# Side-chain changes in a minibinder against a DUF3717 domain-containing protein

The starting design is a 94-residue minibinder that lays a β-sheet across the helices and a neighbouring loop of its target, a DUF3717 domain-containing protein.

Target sequence: MNQPDSSAPVPPDAVSIAEIEAAINVWRNRSPAPTGPDELLVLCAEARVLADVYGVMIVSCSTSVPRSSLTATQAAALLGART

Starting design: QVLYPFLDGKVLIVLFRGKDDDGNPLLNLFVFKYDKETKKFILKEMLAVMSEKDVDKAIKLVKKYIKDEKIRNKAIDFLKKYLGKNFPRLKKLN

Predicted structure:
């Protein structure tokens, strides 16, 4: 599927794995801390949808993905991490 | 930054660096499982490793999900070495 190209210096139609990692870290820090010594972190919806992107990138050995490949929810989570 | 992925069949464990709100380093540990309906690895568990007790939790997750002994031992060895190299200040005793 063709995607319109942006003329930004870093292509805004590509999202790097480093950007995904940073965004996940932001949302993890915003998530409630685990309760109890055996509890694991409960990730918010934003971190979980970005983790899905991350998992695909790791398995495919990709360093970036097209922004158009993100769902609206994933794109919103990525944008929200920057604020 | 991905430090190491560990893949055992339908389970993928990924370790990557992060920071808490104060800027202190931590290690993110993600457990993904393959979902046959979407044909993607889906996040099942996550742990932020910040202290020795978190390393124990991480080792428990590795033992829970990684069945291949060689992969499991590599992941456990990596976790133990990471603490010694990256969190020496958490063991202030000198």
């Amino acid at each position: 599927m063709n995607q319109p190209d942006s003329s930004a210096p870093v292509p805004p139609d590509a999202v790097s794995i480093a950007e995904i990692e940073a965004a996940i870290n932001v949302w993890r820090n915003r998530s409630p801390a685990p309760t109890g010594p055996d509890e694991l972190l409960v990730l918010c919806a934003e971190a979980r949808v970005l983790a899905d992107v991350y998992g695909v990138m790791i398995v495919s050995c990709s360093t970036s993905v097209p922004r158009s490949s993100l769902t609206a929810t994933q794109a919103a989570a990525l944008l929200g991490a920057r604020t | 930054q991905v430090l190491y992925p560990f893949l055992d069949g339908k389970v993928l464990i990924v370790l990557f660096r992060g920071k808490d709100d104060d800027g202190n380093p931590l290690l993110n540990l993600f457990v993904f499982k393959y979902d046959k309906e979407t044909k993607k690895f889906i996040l099942k568990e996550m742990l932020a490793v910040m202290s020795e007790k978190d390393v124990d939790k991480a080792i428990k997750l590795v033992k829970k999900y990684i069945k291949d002994e060689k992969i499991r031992n590599k992941a456990i060895d990596f976790l133990k070495k990471y603490l010694g190299k990256n969190f020496p200040r958490l063991k202030k005793l000198n």

Binder residues Val2, Leu12, Val14, Phe16, Phe30, Phe32 and Phe41 cover a largely nonpolar helical surface that includes target Ile24, Ala51, Tyr54, Gly55, Ile58 and Val59. Binder Lys19, Asp21, Leu26 and Asn28 meet a polar patch at target Asn25, Arg28 and Asn29. Binder Leu43, Met46, Lys57 and Leu61 reach the target loop from Pro37 to Leu43.

All structures are predicted, and each effect comes from comparing computed interfaces, with nothing measured. Every mutant is built on the current lead, initially the starting design, and judged against it.

## 1. F16I

Predicted binding to the target, given F16I, drops sharply. Binder Phe16, on strand 2, rests against target Glu21 and Tyr54, whereas the mutant has no reliable placement. A shorter, β-branched side chain probably cannot replace the ring's broad face.

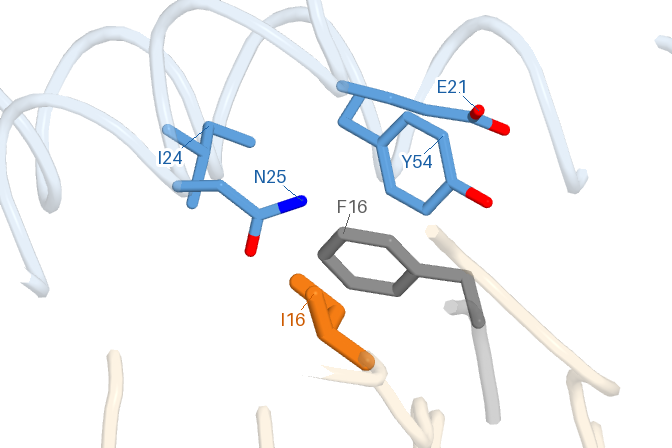
F16I is shown with the old side chain in gray, the new one in orange, and target Glu21, Ile24, Asn25 and Tyr54 in blue. In every panel, a dashed line is a polar contact in that particular model; the text counts only contacts that most of the models share.

## 2. Q1N

The Q1N mutation leaves predicted affinity about the same. The binder's first residue makes a backbone hydrogen bond to target Glu21 in both versions, which may be why shortening its side chain matters little. The current lead keeps Gln1.

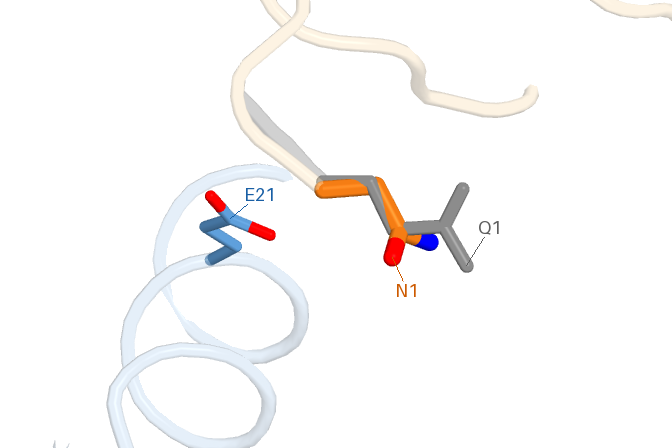
Q1N is shown beside target Glu21.

## 3. L26I

Bearing L26I, the binder is expected to bind with essentially unchanged strength. Isoleucine on strand 3 leans on target Arg28 as leucine does. The backbone hydrogen bond from binder Lys19 to target Asn25 disappears at little apparent cost, and Leu26 stays.

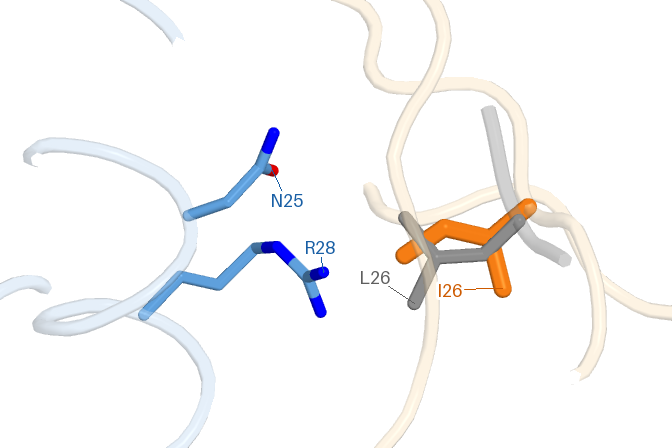
L26I appears with target Asn25 and Arg28.

## 4. G18D and K40S

The mutant with G18D and K40S is modelled as a much poorer binder, with no dependable pose. In the current lead, Gly18 on strand 2 grazes target Asn25, while Lys40 on strand 4 has no lasting target contact. Aspartate may crowd the polar patch, but neither mutation is tested alone.

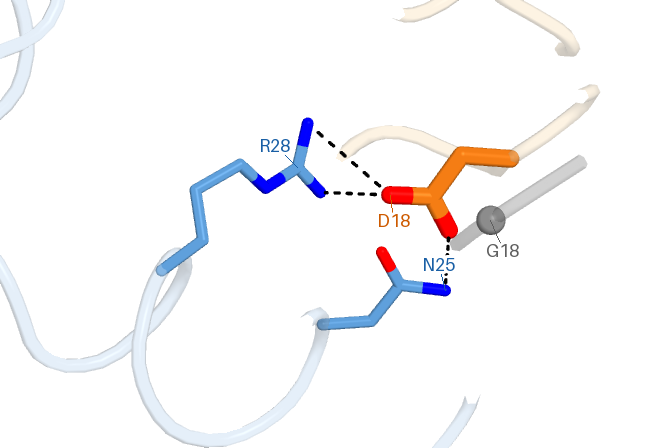
G18D is drawn near target Asn25 and Arg28.

## 5. L26P

With L26P, the binder's predicted hold on the target loosens. The leucine that lies against target Arg28 is gone, and the mutant's position is uncertain. Proline lacks a backbone amide hydrogen and restricts the chain's geometry, so it plausibly disturbs strand 3.

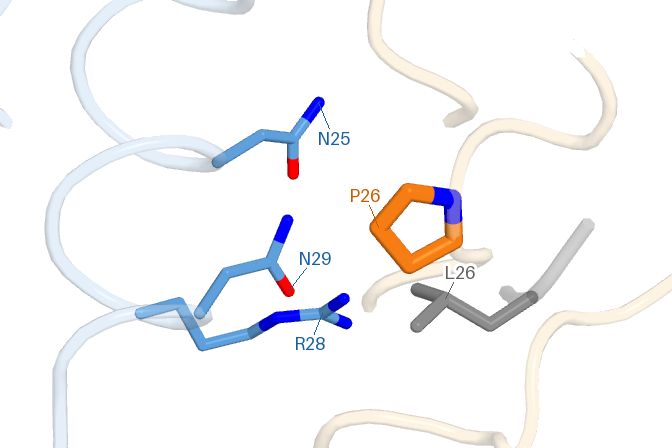
L26P is shown with target Asn25, Arg28 and Asn29.

## 6. L26F

Computed binding falls with L26F, and no clear docking arrangement emerges. Phenylalanine is nonpolar like leucine and isoleucine, but its rigid ring may be too bulky for the space beside target Arg28.

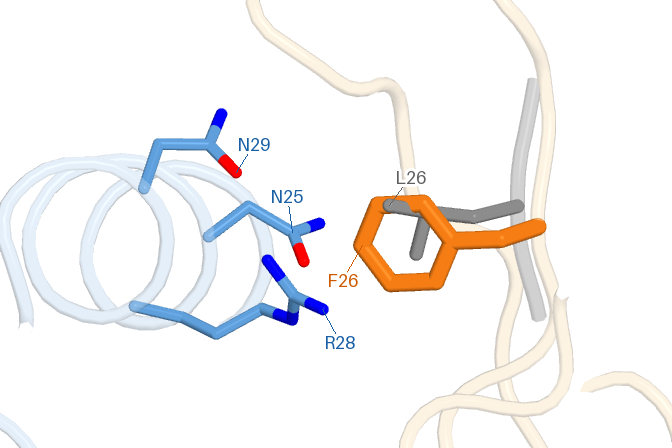
L26F appears beside target Asn25, Arg28 and Asn29.

## 7. D20E

The D20E mutation compromises predicted affinity. Binder Asp20, on strand 2, only brushes target Arg28 and Asn29, and the mutant cannot be placed reliably. Glutamate keeps the charge and adds a methylene; such faint contacts do not explain the loss.

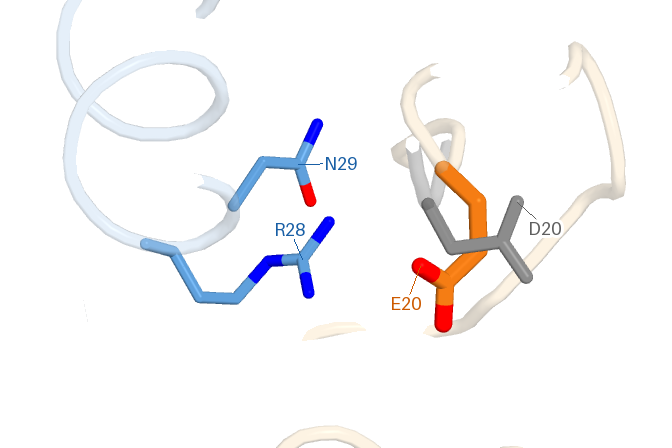
D20E is drawn with target Arg28 and Asn29.

## 8. L26K

Bearing L26K, the binder is predicted to bind far less strongly, and its pose is unresolved. Lysine puts a positive charge where leucine meets target Arg28, so repulsion is a likely contributor. Taken together, the mutants at binder position 26 suggest a need for a medium-sized, nonpolar residue that suits a strand.

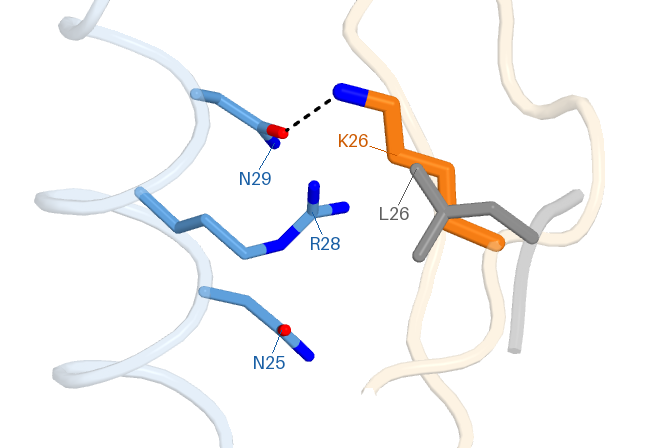
L26K is shown near target Asn25, Arg28 and Asn29.

## 9. V2R and F32Y

The mutant with V2R and F32Y is modelled as an improved binder and becomes the current lead. On strand 3, Tyr32 keeps phenylalanine's packing against target Ala51 and Gly55 and adds a hydrogen bond to the Ala51 backbone, as its hydroxyl allows. Arg2 only skims target Ile17 and Glu21, giving up valine's backbone hydrogen bond to Glu21 and its contacts with Tyr54 and Ile58.

Elsewhere, binder Phe16 gains target Ile24, binder Phe30 leaves target Tyr54, and the backbone hydrogen bond to target Asn25 passes from binder Lys19 to Arg17. The tyrosine's new bond is a plausible source of the gain, but the mutations are not separated.

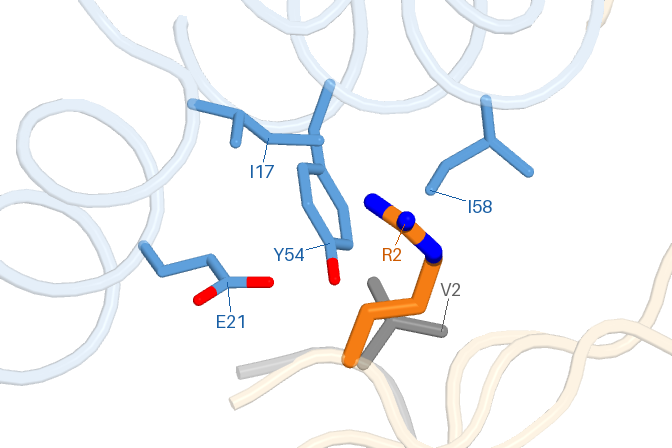
V2R appears with target Ile17, Glu21, Tyr54 and Ile58.

## 10. F16I and M46V

With F16I and M46V, the computed hold on the target loosens greatly, leaving no trustworthy pose. In the current lead, Phe16 touches target Glu21, Ile24 and Tyr54, while Met46 on strand 4 touches target Arg28, Leu41 and Leu43. F16I is already damaging alone and could account for the drop, so this says little about M46V.

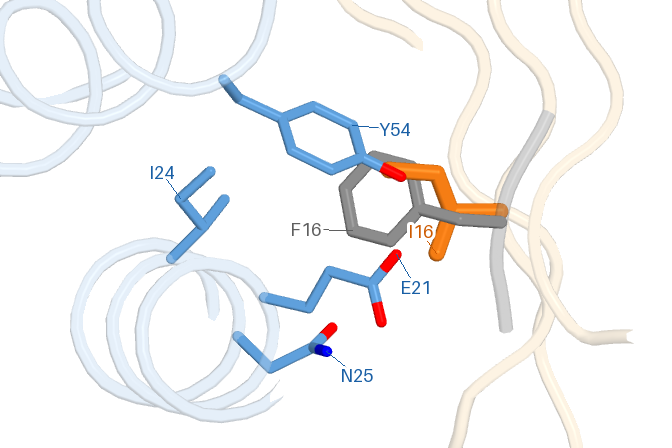
F16I, with the mutant laid onto the earlier design's pose, is shown among target Glu21, Ile24, Asn25 and Tyr54.

## 11. L3Y

Predicted binding, given L3Y, rises. Leu3 in the binder's N-terminal loop has no persistent target contact, but tyrosine reaches target Ile17 and Ile58, and its ring probably helps by covering these nonpolar side chains.

Binder Tyr32 also gains a hydrogen bond to the backbone of target Gly55, and the backbone of binder Leu43 bonds to target Asp52. Binder Leu12 loses target Ile58, and binder Val14 loses target Tyr54. L3Y is carried forward.

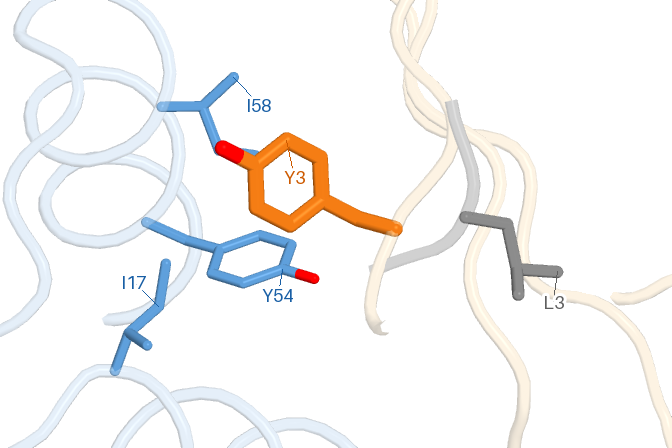
L3Y is drawn beside target Ile17, Tyr54 and Ile58.

## 12. M46V

The M46V mutation boosts predicted affinity and joins the current lead. Valine gives up methionine's contact with target Arg28, still lies against target Leu41 and Leu43, and forms a backbone-to-backbone hydrogen bond with Leu41. β-branched residues favor extended backbones, so valine may steady strand 4 for pairing with the target loop.

The gain comes even though binder Leu43 loses its contact with target Ala51 and its bond to Asp52. It also points to F16I as the liability in mutant 10.

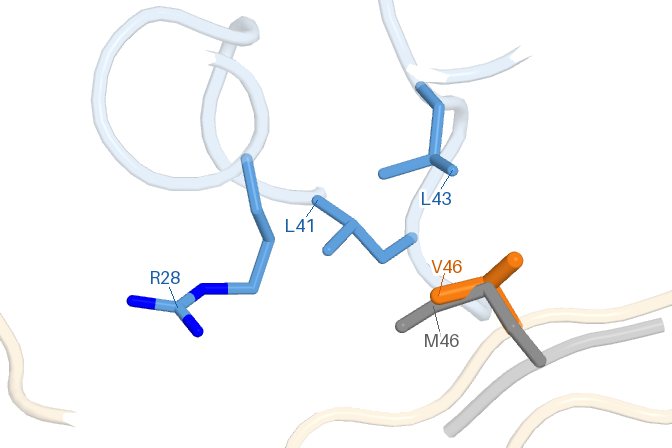
M46V is shown with target Arg28, Leu41 and Leu43.

## 13. L47I

Bearing L47I, the binder is expected to bind about as strongly as before. Either isomer on strand 4 sits against target Leu40, suggesting that this nonpolar contact tolerates different branching. Leu47 is retained.

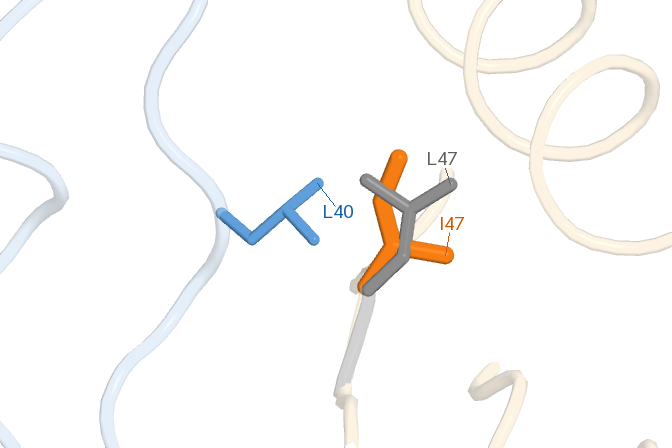
L47I appears next to target Leu40.

## 14. L61M

Mutant L61M is computed to be roughly equivalent to the current lead. Methionine on binder helix 1 preserves leucine's contact with target Leu40, presumably because it offers similar nonpolar bulk. The mutation is not carried forward.

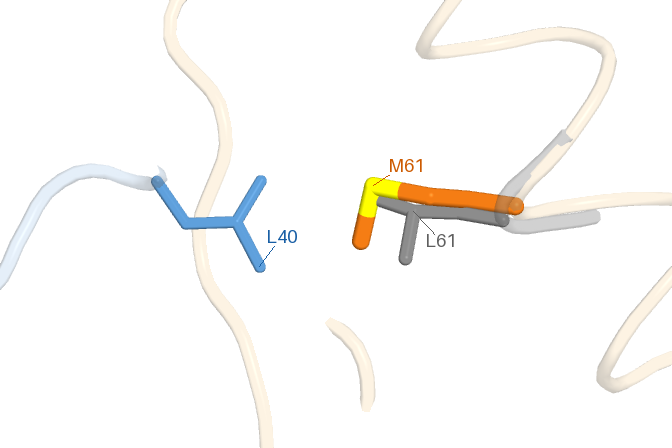
L61M is drawn with target Leu40.

## 15. V14L and F16I

With V14L and F16I, the predicted hold weakens severely. Both lie on strand 2, where Val14 meets target Ile58 and Phe16 meets target Glu21, Ile24 and Tyr54. The mutant's placement is too uncertain to show new contacts. Losing the ring may be explanation enough, leaving the effect of V14L unknown.

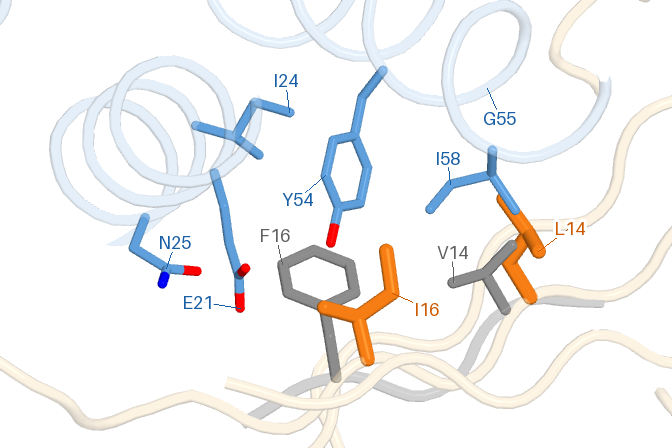
F16I and V14L are shown with target Glu21, Ile24, Asn25, Tyr54, Gly55 and Ile58.

## 16. F16I and F41Y

Modelled binding, given F16I and F41Y, drops steeply. Ile16 still touches target Glu21 and Tyr54 but misses Ile24, and binder Lys19 loses its backbone hydrogen bond to target Arg28. On strand 4, Tyr41 contacts target Val59 just as phenylalanine does. F16I is again the likelier cause, although F41Y is not tested alone.

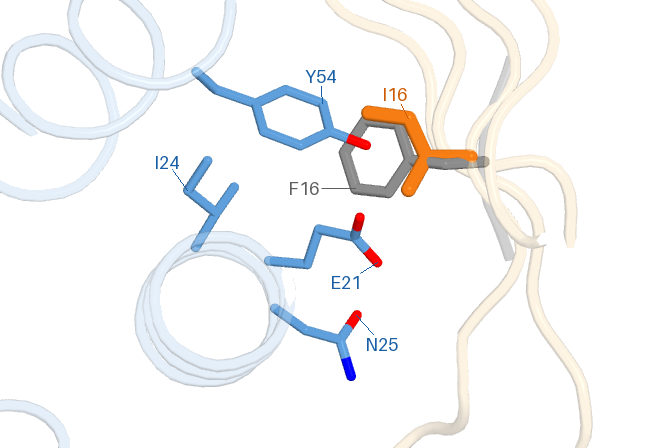
F16I appears among target Glu21, Ile24, Asn25 and Tyr54.

## 17. F30L

The F30L mutation lowers predicted affinity. In the current lead, Phe30 on strand 3 spans target Ile24, Leu43 and Ala51; leucine contacts Tyr54 instead. The backbone hydrogen bond from binder Arg17 to target Asn25 also goes. The smaller side chain seems unable to bridge the target's helices and loop.

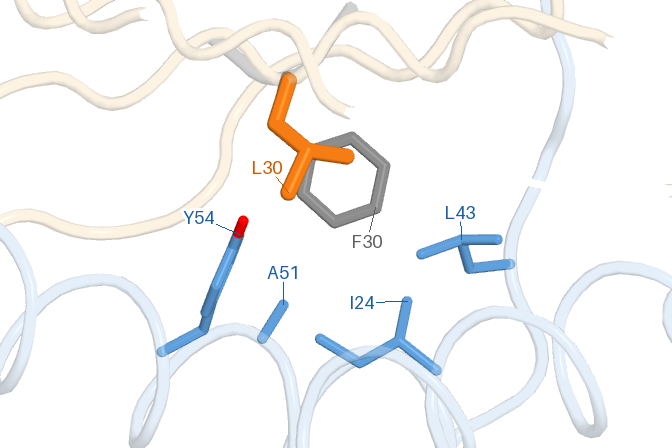
F30L is drawn with target Ile24, Leu43, Ala51 and Tyr54.

## 18. F16Q

Bearing F16Q, the binder is predicted to bind much more weakly. Glutamine keeps target Tyr54 but loses Glu21 and Ile24. Binder Phe30 trades target Ile24 for Tyr54, and the backbones of binder Arg17 and Lys19 lose their bonds to target Asn25 and Asn29, respectively. Since both polar and aliphatic replacements fare badly, the ring's size and flat shape probably matter.

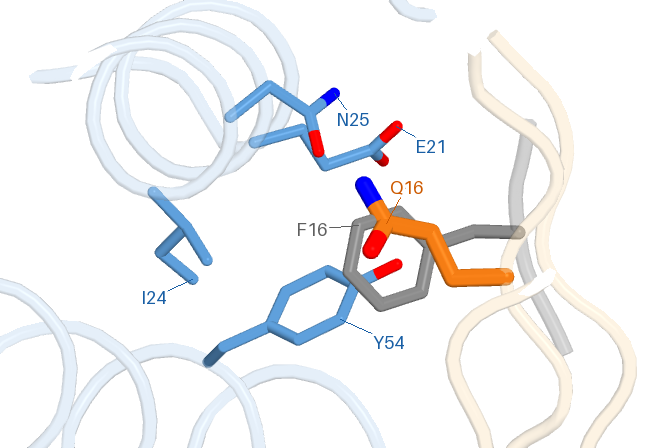
F16Q is shown beside target Glu21, Ile24, Asn25 and Tyr54.

## The final design and what the target wants

The best design overall is mutant 12, which carries V2R, L3Y, F32Y and M46V. Its interface is modelled with confidence, and it is predicted to bind far better than the start.

Final design: QRYYPFLDGKVLIVLFRGKDDDGNPLLNLFVYKYDKETKKFILKEVLAVMSEKDVDKAIKLVKKYIKDEKIRNKAIDFLKKYLGKNFPRLKKLN

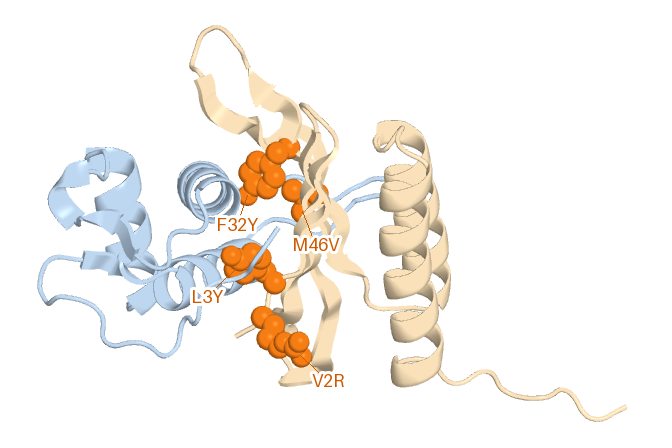
The whole final complex is shown with the target in pale blue, the binder in pale orange, and side chains that differ from the start as orange spheres.

The predictions favor aromatic side chains over the target's helices: binder Phe16 against target Glu21, Ile24 and Tyr54, Phe30 against target Ile24, Leu43 and Ala51, and Tyr3 over target Ile17 and Ile58. Binder Tyr32 adds a hydrogen bond to the target backbone, though its benefit is seen only together with Arg2.

At the target loop, they favor valine at binder position 46, backbone-paired with target Leu41, and tolerate similar nonpolar residues at binder positions 47 and 61, around target Leu40. At the polar patch, the favored design keeps hydrogen bonds from binder Asn28 and the Arg17 and Lys19 backbones, and leucine or isoleucine suits position 26 beside target Arg28.

The predictions argue against removing the binder's rings at 16 or 30, placing proline, a bulky ring or a positive charge at 26, lengthening Asp20 to glutamate, or combining G18D with K40S.